Engineer: The target is a bacterial anti-sigma factor antagonist: MKFTVDHDDNVVIFTLKEQRLDSSTAPEIKAELLIVCQPTISALVVDLSRVDYADSSCLSALLLAYRQLRDHNIPIALVGVRETIRNLFRISQMEWLFGFYPTVKAAMQELQAQSSS

The starting minibinder is: SSPEVEAIREDLRREGGPEDPEDPLLYLLEINLYAQSEDPEEQREAVELYDLLERNERAMRAVRENADEPFRIALEKVEAFVRANR

The two are predicted to dock like this:
């Protein structure tokens, strides 16, 4: 199983189950992200806490999700991103596109605080 | 080539180019990802896509006029890559 999808109210929680995300896994991830990134969701949470390795194909999949949700101002929270993977976002100039959180709980708390304001 | 790359190529070839001025900025980020790839085919696609972007005056103006640091850095990296690989 490469991923699971859960819903908490209108928040989609996309959990990656693979430790390695590369060009062999990216097409299936992209396909599912396109399905869940609907204009009716309030946020996307991507849990990367089990991911040890990612390359540019993973970042391309996340850029696709950002493009889908941009016009609707729907935020994307990335959870548990290890420092080596976080550095890929920095060198690719993509870190500013996403919110980064240590846990799904922390991400959900921030997302709830934003919607209550 | 992927469906995302084909969509970018089609949009940059259309007369007048991308209608949304933010789209060229996101295309630049995608080009930068392909330029950083170890896959030679993706590197060649980065050069091709950048050439299309550069030839689209409206799209390239949107890129050059954006002062935000991430886009400026991405442009500098892509231009250096293309100069070395064209």
């Amino acid at each position: 199983m490469k991923f699971t999808v859960d819903h908490d109210d209108n928040v989609v929680i996309f959990t990656l189950k693979e430790q390695r995300l590369d060009s062999s896994t990216a097409p299936e991830i992209k396909a599912e992200l396109l399905i869940v990134c609907q204009p009716t969701i309030s946020a996307l949470v991507v849990d990367l806490s089990r991911v040890d390795y990612a390359d540019s194909s993973c970042l391309s999949a996340l850029l696709l999700a950002y493009r889908q949700l941009r016009d609707h101002n729907i935020p994307i929270a990335l959870v548990g991103v290890r420092e080596t993977i976080r550095n890929l976002f920095r060198i690719s100039q993509m870190e500013w596109l996403f919110g980064f959180y240590p846990t799904v709980k922390a991400a959900m708390q921030e997302l709830q605080a934003q919607s209550s304001s | 080539s992927s469906p995302e790359v084909e969509a970018i190529r089609e949009d940059l070839r259309r007369e007048g180019g991308p209608e949304d001025p933010e789209d060229p900025l996101l295309y630049l980020l995608e080009i930068n990802l392909y330029a950083q790839s170890e896959d030679p085919e993706e590197q060649r696609e980065a050069v091709e896509l950048y050439d299309l972007l550069e030839r689209n005056e409206r799209a390239m103006r949107a890129v050059r006029e954006n002062a935000d640091e991430p886009f400026r850095i991405a442009l500098e990296k892509v231009e250096a890559f293309v100069r070395a690989n064209r």

Analyst: All structures and binding changes here are predictions, not measurements.

Engineer: Would you expect L to K at position 26 and L to D at position 29 to loosen the binder's hold?

Analyst: Yes, the predicted hold is far looser. Both sit in binder helix 2, where L26 packs against target Y66, R67 and R70, and L29 grazes a largely hydrophobic patch. Charges probably suit these sites poorly, though no reliable pose emerges.

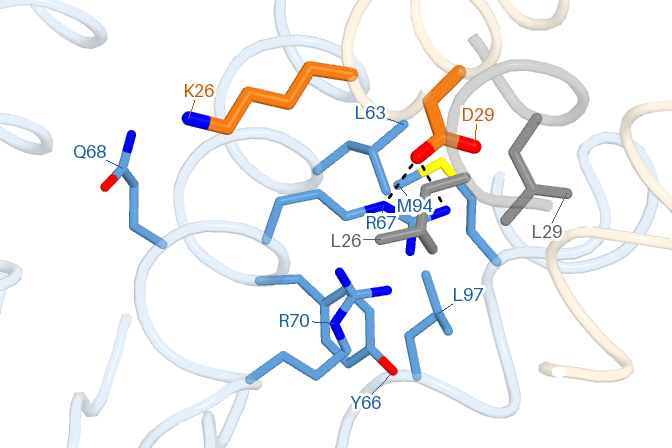
L to K at 26 and L to D at 29 near target L63, Y66, R67 and M94, with old side chains gray, new ones orange and target residues blue. The close-ups each come from a single predicted structure, whose polar contacts are dashed; the text counts only contacts that most of the models share.

Engineer: Could L to V at position 25, Y to D at 27 and I to T at 73 weaken the interaction?

Analyst: Yes, it likely weakens greatly. Binder position 27 trades packing on target R67 for a salt bridge, 73 still touches target Q93, and 25 has no lasting contact either way. Losing the aromatic ring may matter, but the contacts hardly explain such a drop.

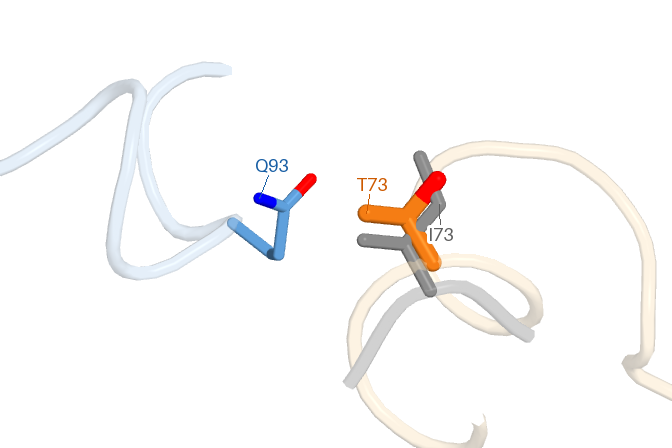
I to T at 73, beside target Q93.

Engineer: With E to A at position 22, E to M at 30 and L to F at 33, does the binder become less sticky?

Analyst: Yes, less sticky in the prediction. The binder loses E22's salt bridge to target R70 and E30's hydrogen bond to target S60. Its bulkier F33 reaches target L88 but leaves M94, and hydrogen bonds to target I91 and S92 vanish. New packing apparently fails to compensate.

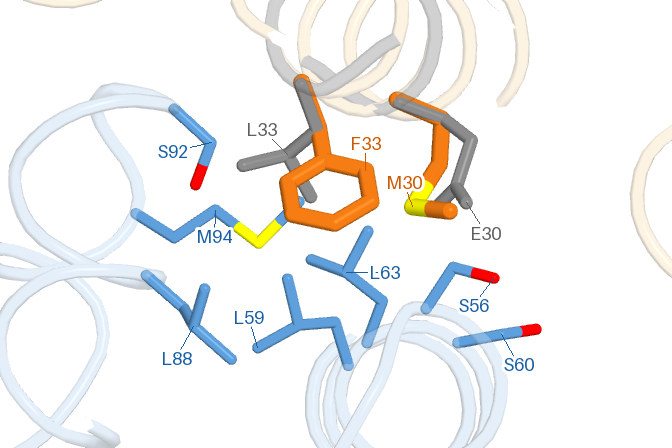
L to F at 33 and E to M at 30 near target L59, S60 and M94, with the old binder laid onto the new pose.

Engineer: Would L to M at position 33, A to N at 74 and K to L at 77 bind better or worse than the best design so far?

Analyst: Far worse, as predicted, with no trustworthy pose. Binder L33 normally rests on target L59, S60 and M94, and helix 5's A74 on target Q93. Leucine at 77 cannot replace lysine's hydrogen bond to the target's I91 backbone. Any of these could contribute.

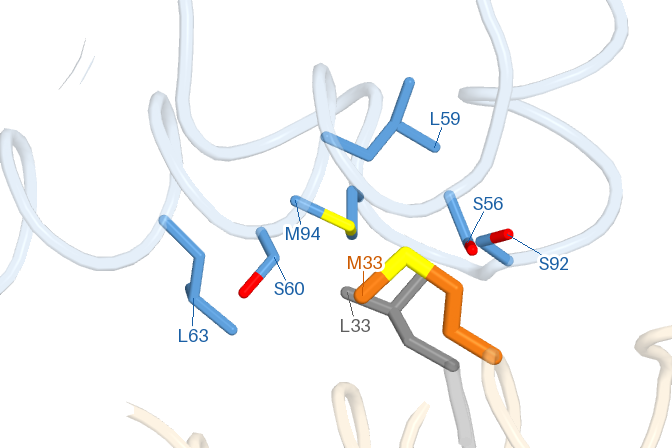
L to M at 33, near target L59, S60 and M94.

Engineer: Does combining L to M at position 33, P to Y at 70 and K to R at 77 make the binder stick better?

Analyst: No, computed binding is much worse, and the pose is uncertain. Binder P70 ordinarily packs against target W96, where tyrosine may be too large. Methionine at 33 recurs, making it suspect without isolating it.

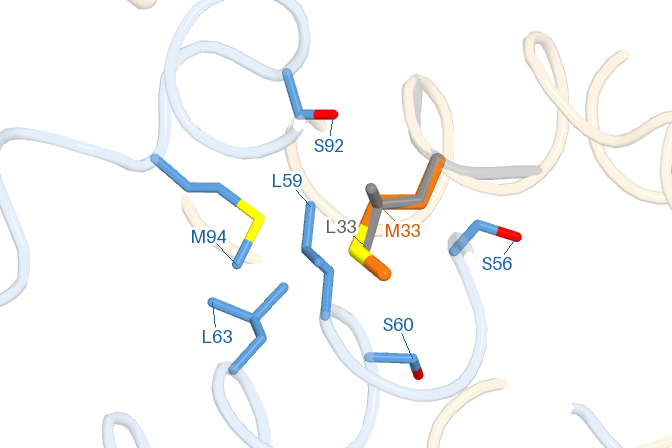
L to M at 33 near target L59 and M94, with the variant laid onto the earlier design's pose.

Engineer: Would D to W at position 23, L to A at 29 and E to Q at 42 loosen the hold?

Analyst: Yes, the modelled hold loosens sharply, leaving no dependable pose. Tryptophan cannot keep binder D23's salt bridge to target R70, and alanine offers less hydrophobic surface toward target L63 and M94. Binder E42, in helix 3, only brushes target S56.

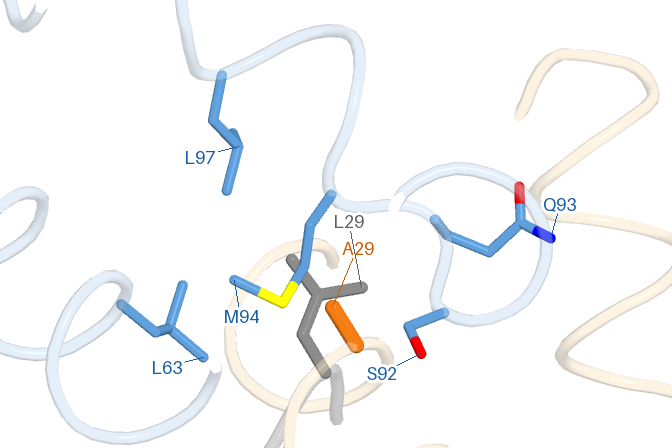
L to A at 29, near target L63, M94 and L97.

Engineer: Could D to K at position 20 and D to Y at 23 weaken the interaction?

Analyst: Yes, it likely weakens severely. In the binder's loop, K20 turns a repulsion with target D71 into a salt bridge. But both original aspartates pair with target R70, and Y23 makes no stable contact. That arginine seems the more valuable partner.

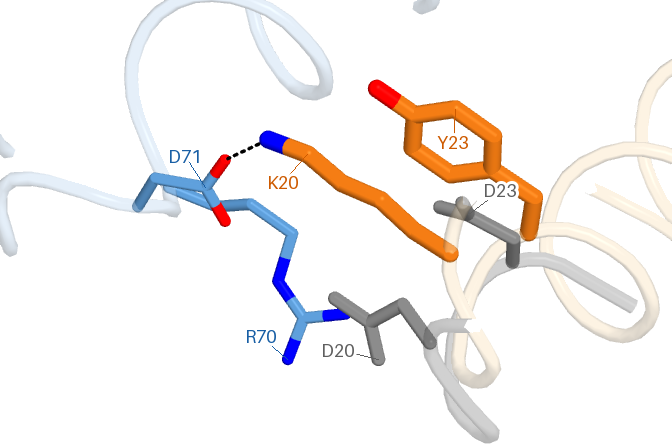
D to K at 20 and D to Y at 23, near target R70 and D71.

Engineer: With E to D at position 30 and F to H at 71, is the binder less sticky?

Analyst: Yes, it is predicted to be less sticky. Binder D30 still touches target L63 but loses the hydrogen bond to S60, presumably being too short. Binder H71 keeps phenylalanine's contact with target W96, though with a more polar ring.

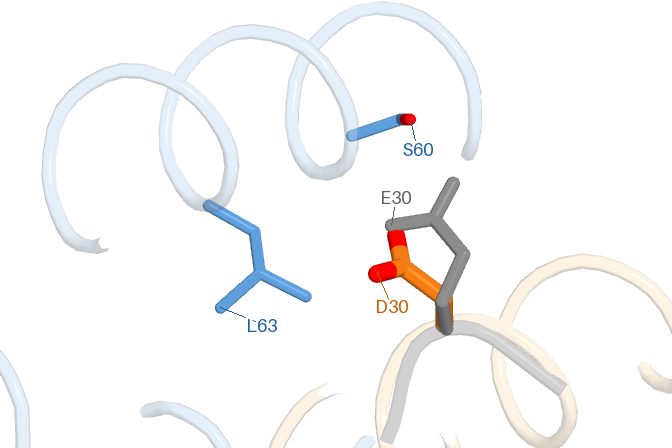
E to D at 30, near target S60 and L63.

Engineer: Would Q to M at position 36, D to I at 68 and F to A at 71 bind better or worse?

Analyst: Better, by prediction, and this becomes the best design so far. Binder M36 exchanges a hydrogen bond to target S92 for packing on I91 and S92. The loop's I68 gains contact with target W96 as position 71 gives it up. Hydrophobic packing plausibly helps, but no single mutation can take credit.

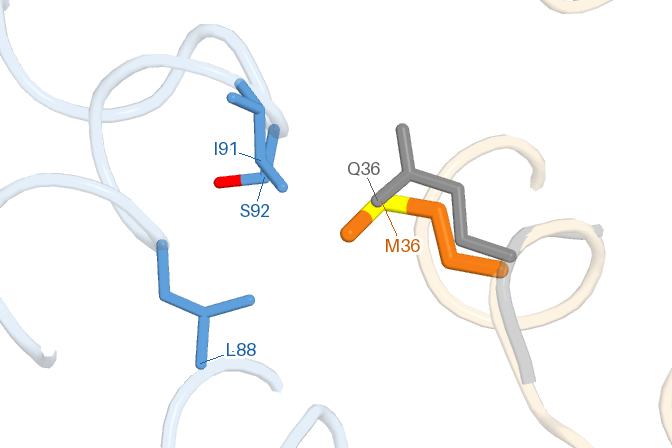
Q to M at 36, near target L88, I91 and S92.

Engineer: From that design, do L to F at position 26 and L to V at 29 improve binding?

Analyst: No, predicted binding falls steeply. Binder F26 keeps leucine's partners, while position 29 shifts from target Q93 to L63 and M94, and binder E22 loses a recently gained hydrogen bond to target Y66. A rigid ring or a helix-disfavoring valine may fit poorly.

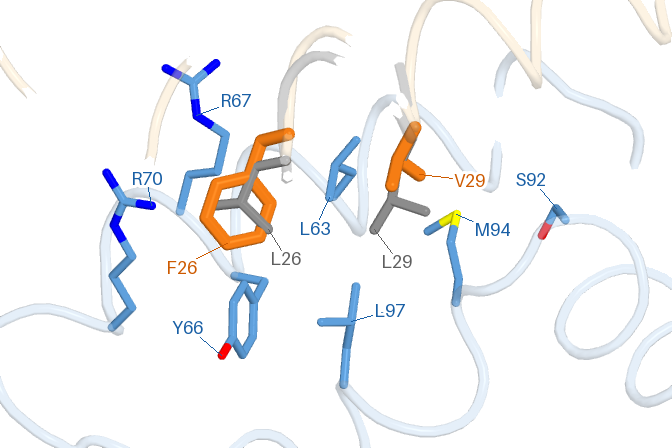
L to F at 26 and L to V at 29, near target L63, Y66, R67 and M94.

Engineer: Would L to M at position 26 and N to L at 32 loosen the hold?

Analyst: No, the computed hold tightens, and both carry into the new best design so far. Binder M26 keeps target Y66 and R67 and swaps R70 for W96. Binder L32 packs on target S92, which asparagine only skims. Together they seem to extend nonpolar contact, despite losing the hydrogen bond to target Y66.

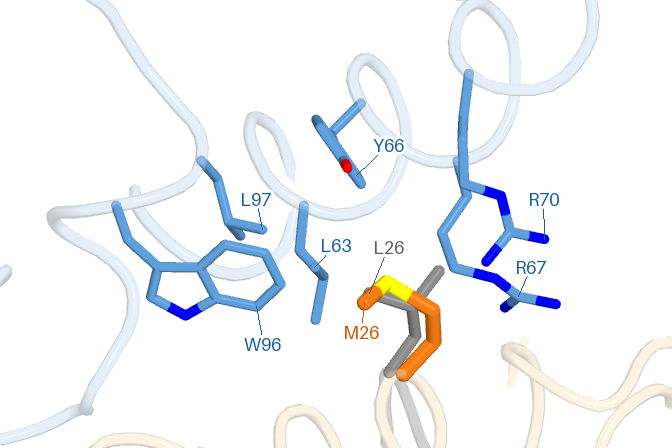
L to M at 26, near target Y66, R67 and W96.

Engineer: Could E to K at position 22, L to Y at 32 and I to F at 73 weaken the interaction?

Analyst: Yes, it likely weakens drastically, with no credible pose. Lysine puts a positive charge where binder E22 pairs with target R70, and the two rings may crowd target S92 and Q93.

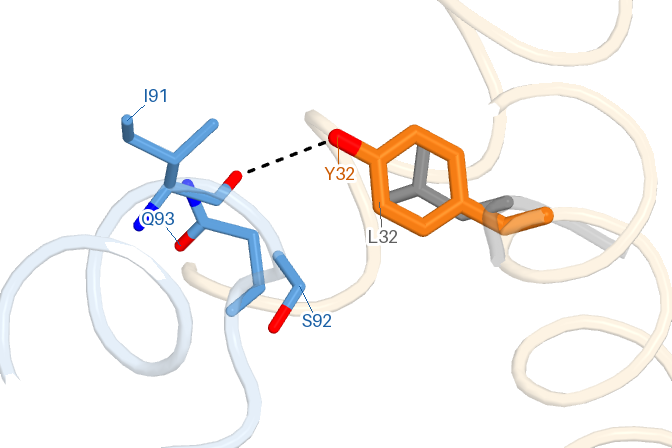
L to Y at 32, near target I91, S92 and Q93.

Engineer: With L to V at position 25 and M to L at 26, is the binder less sticky?

Analyst: No, about equally sticky in the model, so neither is kept. Binder position 25 touches target W96 before and after. Position 26 loses that contact, but binder L29 picks it up. This hints that L32 matters more than M26 in the earlier gain.

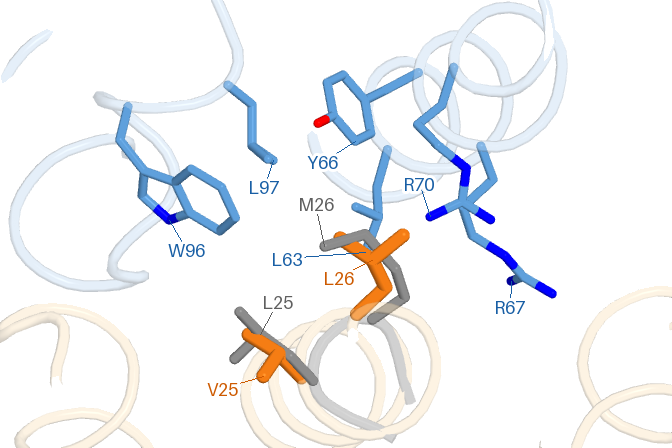
M to L at 26 and L to V at 25, near target Y66, R67 and W96.

Engineer: Would E to Q at position 22, L to P at 29 and I to L at 68 bind better or worse?

Analyst: Far worse, the prediction says. Binder Q22 loses the salt bridge to target R70, P29 withdraws from target L63 and Q93, and both 25 and 68 lose packing on target W96. Proline probably distorts helix 2.

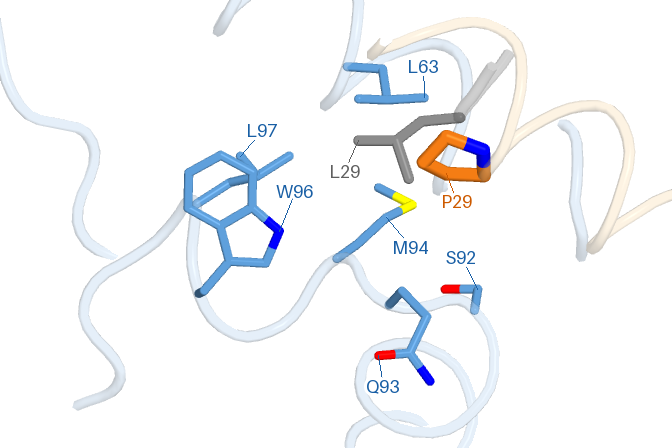
L to P at 29, near target L63, Q93 and W96.

Engineer: Do Y to D at position 27, E to P at 57 and K to R at 77 make it stick better?

Analyst: No, expected binding is worse. Binder D27 again pairs with target R67 and R77 keeps the bond to target I91's backbone, but binder L29 leaves target L63. Proline at 57, off the interface, may disturb helix 4.

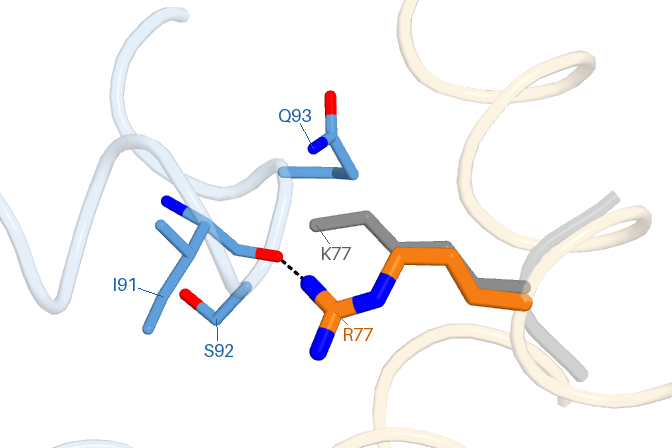
K to R at 77, near target I91, S92 and Q93.

Engineer: Would E to D at position 4, I to A at 8 and D to E at 20 loosen the hold?

Analyst: Yes, the predicted hold loosens. In binder helix 1, D4 keeps the salt bridge to target K30 but no longer reaches L64, while position 8 has no steady contact either way. Binder E20 loses target R70 yet stays near the negative D71. Side-chain length seems to matter alongside charge.

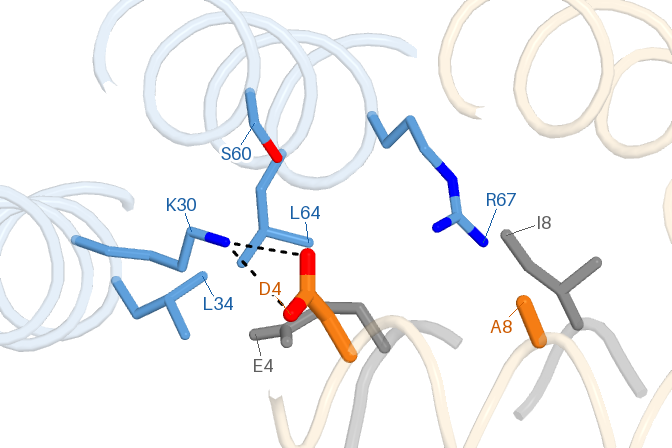
E to D at 4 and I to A at 8, near target K30 and L64.

Engineer: Could E to M at position 22 and I to T at 73 weaken the interaction?

Analyst: Unlikely; it should stay similar, and neither is kept. Binder M22 packs on target R70 without a salt bridge, and T73 still touches target Q93. Position 22's charge thus looks dispensable, perhaps because packing persists. With T73 and V25 each tolerated in later designs, D27 looks the likeliest cause of their earlier joint loss.

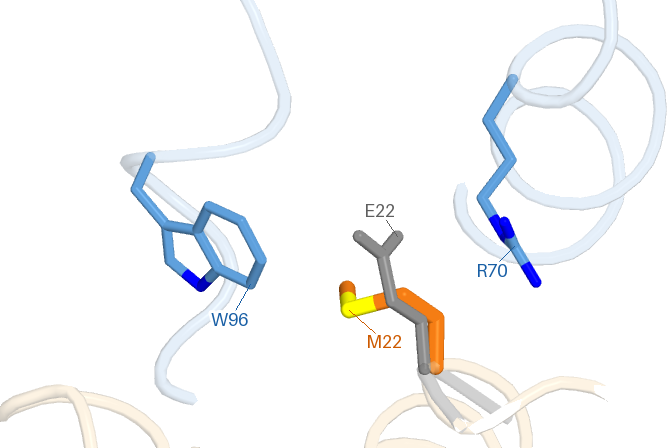
E to M at 22, near target R70 and W96.

Engineer: Which design is best overall?

Analyst: The one carrying M26, L32, M36, I68 and A71, with a confidently modelled interface and better predicted binding than the start: SSPEVEAIREDLRREGGPEDPEDPLMYLLEILLYAMSEDPEEQREAVELYDLLERNERAMRAVRENAIEPARIALEKVEAFVRANR

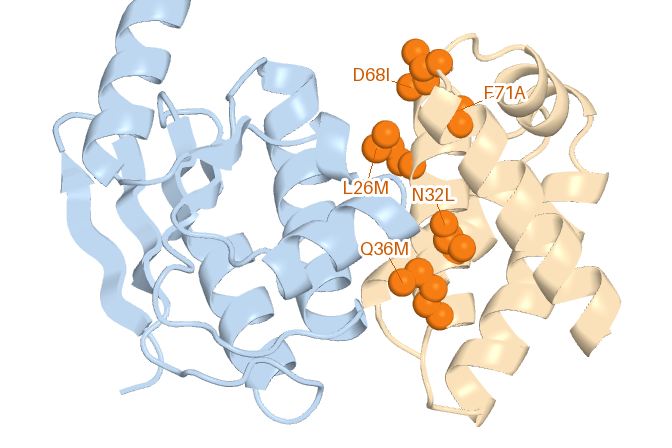
The final complex, with the target pale blue, the binder pale orange and side chains changed from the start as orange spheres.

Engineer: What does this target want from a binder?

Analyst: The predictions favor an aliphatic face on binder helix 2: leucine at 29, 32 and 33, methionine at 36, and methionine or leucine at 26, covering target L59, L63, Y66 and I91 through M94. Binder position 25, I68 and P70 pack around target W96.

Around that face, they favor binder D20 and D23 toward target R70, glutamates at 4 and 30 for target K30 and S60, and a hydrogen-bond donor at 77 for target I91's backbone. Binder position 22 accepts glutamate or methionine.

They disfavor charges in the hydrophobic face, larger rings at 26, 32 or 33, smaller residues at 29, aspartate at 27 and prolines within helices. Since every design combines mutations, these single-position preferences remain inferences.